Scientist: The target is a bacterial cupin domain-containing protein: MQLIKRDDLTSEILPGREVQKAVGKDALSTSARMTMGFATYSERSGAMEPHHHAEEIVCILSAKDGWVRYGAKRDELGEPIPLQAGMTLHIPPLEWHVFEYDKGGHVDIIFFYGQVDNIRPEEMVNE

The starting binder is a nanobody: EVQLVESGGGVVQPGGSLRLSCAASGFTFSDYAMYWYRQAAGIERELIASILTSGRTSYVDSVKGRFTISRDNSENTMYLQMNSLRAEDTGLYYCAAVYIYGPPYDDIYWGQGTLVTVSS

Where do they meet?

Colleague: Every structure and binding effect here is computed, with nothing measured. Numbering is sequential along each chain, not an antibody scheme. The binder's CDR3 lies across target strand residues Arg17, Lys21, Phe111 and Tyr113 and reaches Arg120. CDR1, CDR2 and the framework meet target loops around Pro15 and Ser45 to Glu49.

Scientist: What does I100H do in CDR3?

Colleague: It far outperforms the start in silico and becomes the running best. Isoleucine rested against target Glu49 and Arg74. Histidine hydrogen-bonds to the target backbone at Pro15 and Glu49, which a hydrocarbon side chain cannot do, and contacts Met48 and His51. Binder Tyr101 also moves from target His52 and Trp96 to Arg120 and Glu122, hydrogen-bonding to the latter. These new bonds probably anchor the loop.

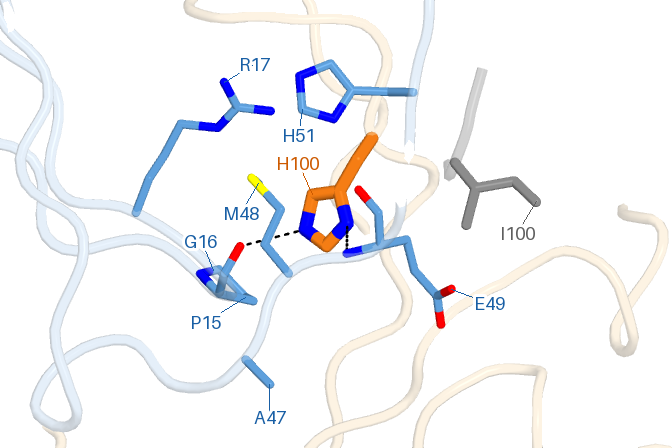
I100H near target Pro15, Met48 and Glu49, with the old side chain gray, the new orange and target residues blue. Only one of the repeated predictions is pictured each time, with dashes for its possible hydrogen bonds; the text counts only contacts that most of the models share.

Scientist: What about S50T in CDR2 with P104Y in CDR3?

Colleague: The pair is more likely to bind, by the model, and both edits carry forward. Tyrosine keeps proline's contacts with target Lys21 and Phe111, adds Thr35 and Tyr113, and hydrogen-bonds to the Asp26 backbone. Threonine grazes target Gly46 and Ala47, where serine had no lasting contact. The ring's reach may help, but this trial cannot separate the edits.

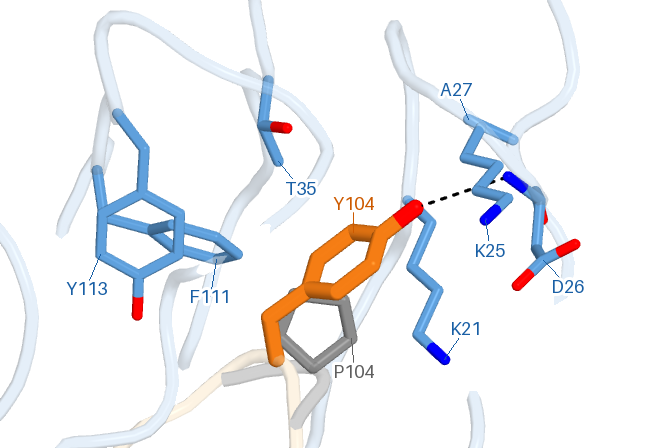
P104Y beside target Lys21, Asp26, Phe111 and Tyr113.

Scientist: And Y99N with G102L, both in CDR3?

Colleague: They badly underperform the running best in silico. Asparagine drops tyrosine's faint contacts with target Arg74 and Trp96. Glycine sat lightly against target residues including His51 and His53, whereas leucine lies against Asn118 and Arg120. Binder His100 and Tyr101 lose their bonds to target Glu49 and Glu122, suggesting a displaced loop.

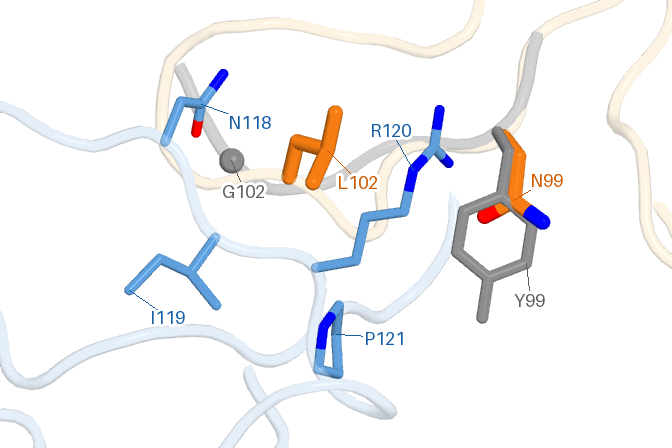
G102L and Y99N near target Asn118 and Arg120, with the old binder laid onto the new pose.

Scientist: How does D106W fare in CDR3?

Colleague: By the model, it is less likely to bind. Tryptophan covers target Leu14, Arg17, Val19 and Lys21, but gives up aspartate's salt bridge to Arg17, and binder His100 loses its bonds to the target backbone. The added surface apparently cannot repay those losses.

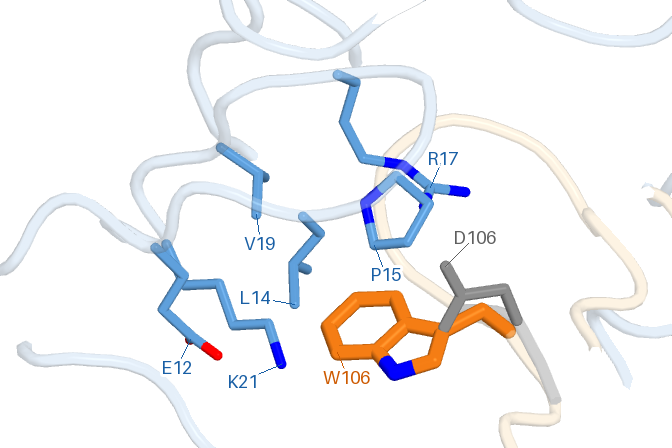
D106W among target Leu14, Arg17, Val19 and Lys21.

Scientist: What happens with Y104A?

Colleague: It underperforms in silico. Of tyrosine's contacts, alanine keeps only target Phe111, and binder Tyr105 leaves target Arg120. The ring therefore seems useful in this setting.

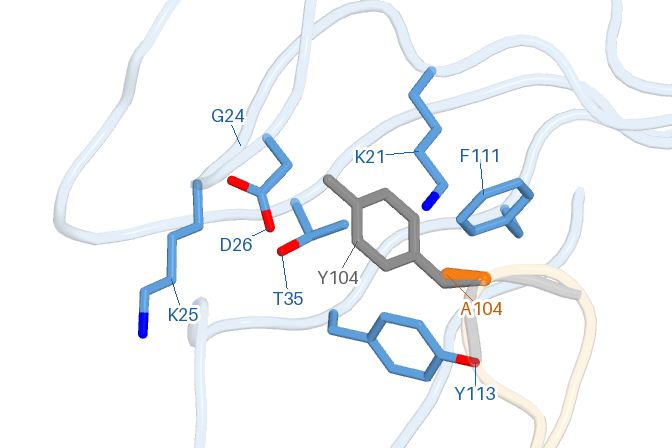
Y104A near target Lys21, Asp26 and Phe111.

Scientist: And G102Y alone?

Colleague: Binding becomes far less likely, by the model. Tyrosine reaches target Gln115 and Asn118, but the bonds to target Glu49 and Glu122 break as they did with leucine. Glycine's small size or backbone freedom probably lets its neighbours settle into place.

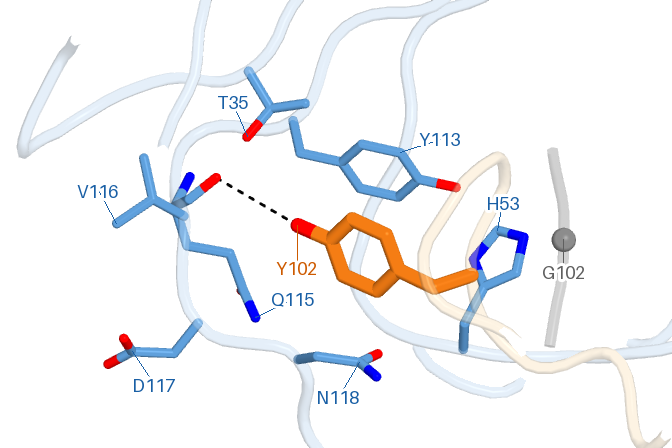
G102Y beside target Tyr113, Gln115 and Asn118.

Scientist: What about Y35K in CDR1, with P103Q and D106Y in CDR3?

Colleague: This trial underperforms severely in silico. In the running best, binder Tyr35 engages target Pro15 and Ala47, while binder Pro103 and Asp106 both hold target Arg17. The variant cannot be placed reliably, so no new contacts explain the drop.

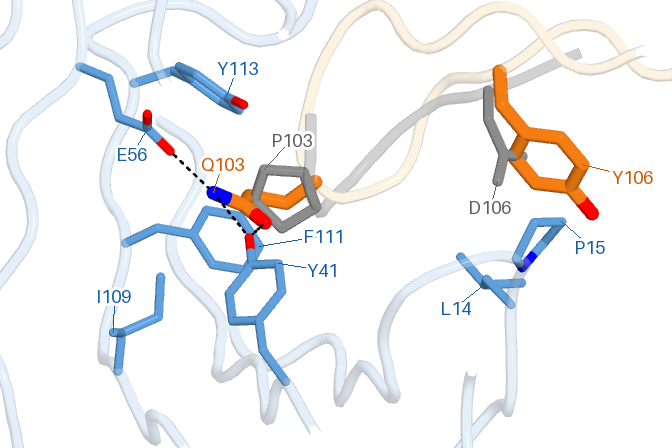
P103Q and D106Y with target Leu14, Pro15, Phe111 and Tyr113.

Scientist: What does S58N do in CDR2?

Colleague: It performs about the same in silico and is not kept. Neither serine nor asparagine makes lasting contact with the target.

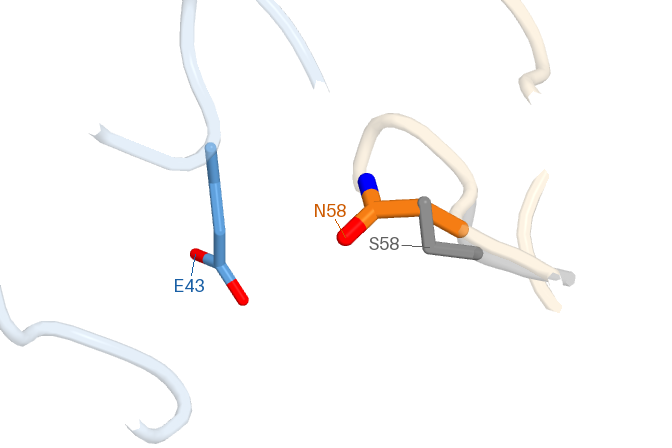
S58N with target Glu43.

Scientist: Suppose Y104A comes with I108L, also in CDR3?

Colleague: The pair roughly matches the running best in silico and is not adopted. Alanine again keeps only target Phe111, while leucine trades isoleucine's contact with target Leu14 for Pro15. Since Y104A alone underperforms, leucine appears to compensate.

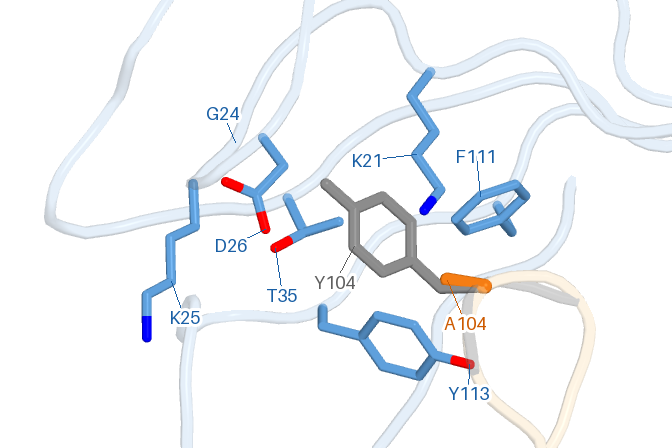
Y104A with target Lys21, Thr35 and Phe111.

Scientist: How about R56T in CDR2, with V98K and P103R in CDR3?

Colleague: That design is far less likely to bind, by the model, and its pose is uncertain. It removes the arginine that pairs with target Glu100 and puts charges where valine and proline touched target Pro15 and Phe111. Those nonpolar surfaces may tolerate charge poorly, but no edit is isolated.

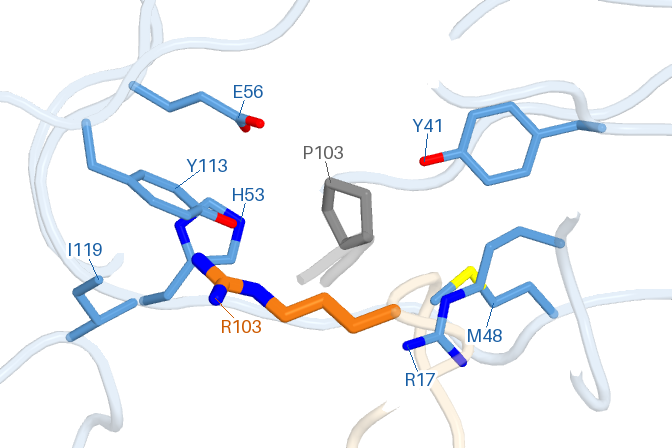
P103R near target Arg17, Glu56 and Tyr113, with the variant laid onto the earlier design's pose.

Scientist: And H100K, G102N and D107E, all in CDR3?

Colleague: They underperform by a wide margin in silico, and the pose shifts. Lysine loses histidine's backbone bonds and sits near target Arg74, where like charges may repel. Asparagine only brushes target His51 and Arg120. Glutamate keeps aspartate's salt bridge to target Arg120 but lies near the negative Glu122.

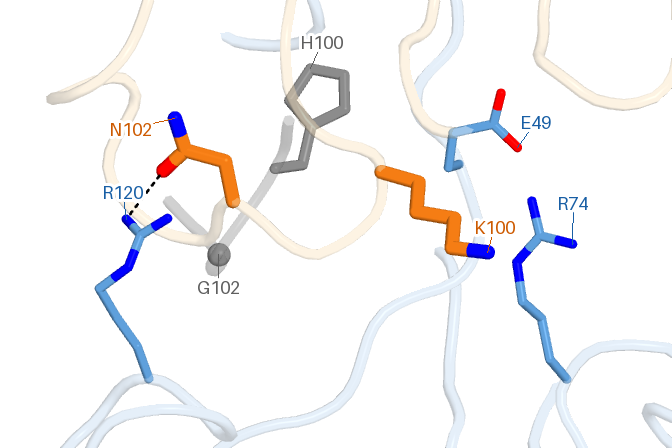
H100K and G102N near target Glu49, Arg74 and Arg120, with the old binder laid onto the new pose.

Scientist: What of L52I in CDR2, with H100I and Y105W in CDR3?

Colleague: By the model, binding is much less likely. The pose shifts, and binder Ile52 lacks leucine's contact with target Ala47. Binder Ile100 returns to target Glu49 and Arg74 without hydrogen bonds. Tryptophan lies by target Lys21 and Phe111, whereas tyrosine met Ile119 and Arg120. Undoing I100H plausibly contributes.

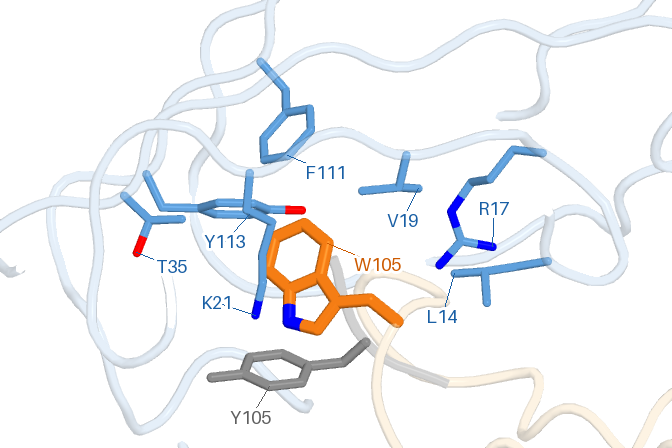
Y105W among target Lys21, Thr35, Phe111 and Tyr113.

Scientist: What about Y104A, Y105D and I108L together?

Colleague: They outperform the running best in silico, and all three carry forward. Alanine touches target Phe111 and leucine target Pro15, as before. That pair alone was neutral, which points to Y105D. Aspartate replaces tyrosine's packing against target Ile119 and Arg120 with a salt bridge to Arg120, apparently a better match for that positive charge.

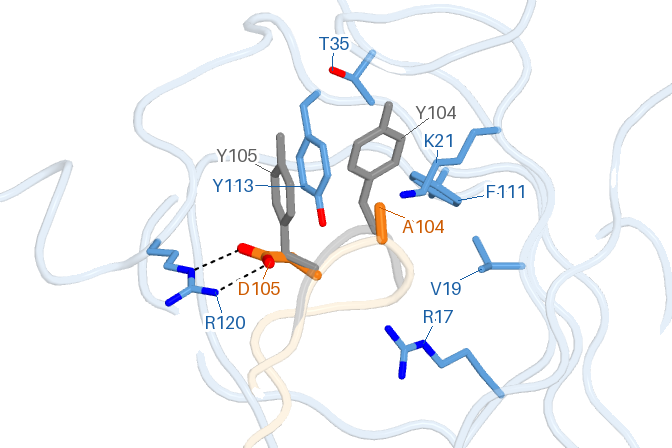
Y104A and Y105D near target Lys21, Phe111 and Arg120.

Scientist: From there, what do H100G and G102D do?

Colleague: They underperform heavily in silico. Aspartate bonds to target Arg17 and Tyr113, which the old glycine only skimmed. But histidine's backbone bonds vanish, and binder Tyr101 leaves target Arg120 and Glu122 for Gly16, Met48 and Glu49. The loop seems to lose its anchoring.

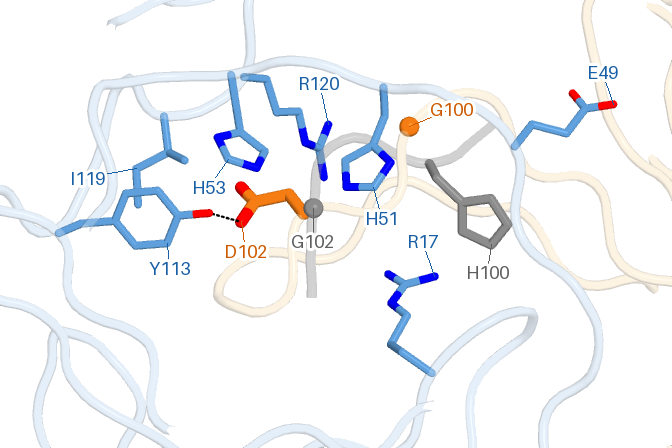
G102D and H100G among target Arg17, His51 and Tyr113.

Scientist: And L52I, H100V and L108F?

Colleague: The result is far less likely to bind, by the model. The replaced leucines met target Ala47, Glu49 and Pro15, and valine cannot reproduce histidine's side-chain bonds. Without a dependable pose, the cause stays open.

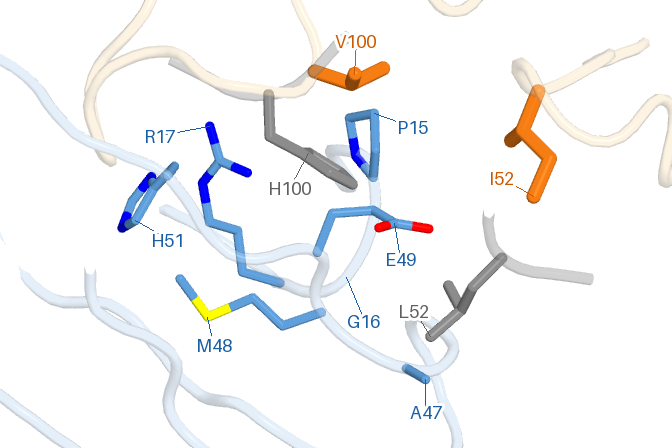
H100V and L52I with target Pro15, Ala47 and Glu49.

Scientist: How do H100L, P103V and D106E fare?

Colleague: In silico, they underperform. Valine preserves proline's contacts with target Arg17 and Phe111, and glutamate keeps the Arg17 salt bridge. Leucine merely rests on that arginine, without histidine's bonds, and binder Tyr101 loses its bond to target Glu122. Those losses may explain the decline.

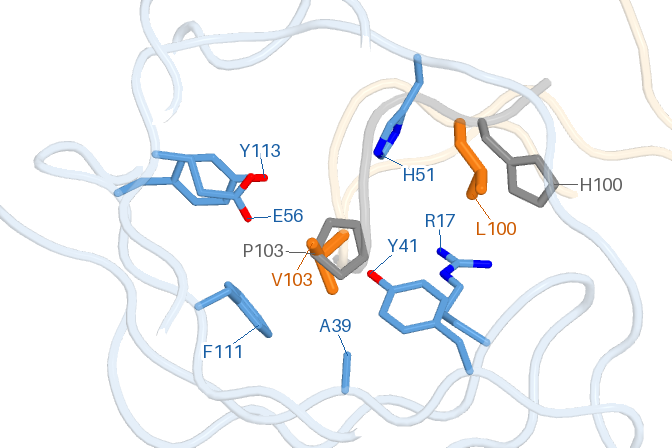
P103V and H100L near target Arg17, Phe111 and Tyr113.

Scientist: What about Y35W, L52G and D107Y?

Colleague: Binding is much less likely, by the model, and no trustworthy pose emerges. The edits remove the tyrosine bonded to target Ala47, the leucine against target Ala47 and Glu49, and a charge paired with target Arg120. Any of these could matter.

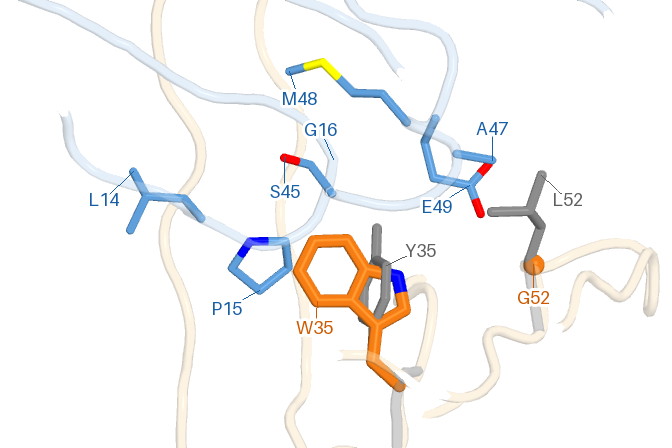
Y35W and L52G near target Pro15, Ala47 and Glu49, with the variant laid onto the earlier design's pose.

Scientist: Which design is best overall?

Colleague: The one carrying S50T, I100H, P104A, Y105D and I108L, which far outperforms the start in silico and has a confidently predicted interface: EVQLVESGGGVVQPGGSLRLSCAASGFTFSDYAMYWYRQAAGIERELIATILTSGRTSYVDSVKGRFTISRDNSENTMYLQMNSLRAEDTGLYYCAAVYHYGPADDDLYWGQGTLVTVSS

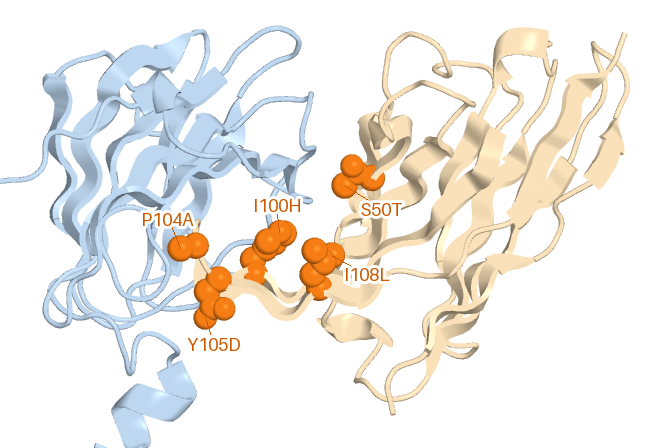
The final complex, with the target pale blue, the binder pale orange and side chains that differ from the start as orange spheres.

Scientist: So what does this target want from a binder?

Colleague: The predictions favor histidine at binder position 100, bonding to the target backbone at Pro15 and Glu49, followed by a tyrosine reaching target Glu122 and a glycine at 102. They favor aspartates at binder positions 105 to 107, facing target Arg17 and Arg120. Binder Tyr35, Val98 and Leu108 cover target Pro15, binder Leu52 rests on target Ala47 and Glu49, and binder Pro103 meets target Phe111, though none of these is edited alone. Binder position 104 prefers tyrosine to alanine, but alanine serves alongside Leu108.

The predictions argue against replacing binder His100, adding a side chain at 102, or trading the Asp106 salt bridge for aromatic bulk. More tentatively, they disfavor positive charges at binder positions 35, 98 and 103.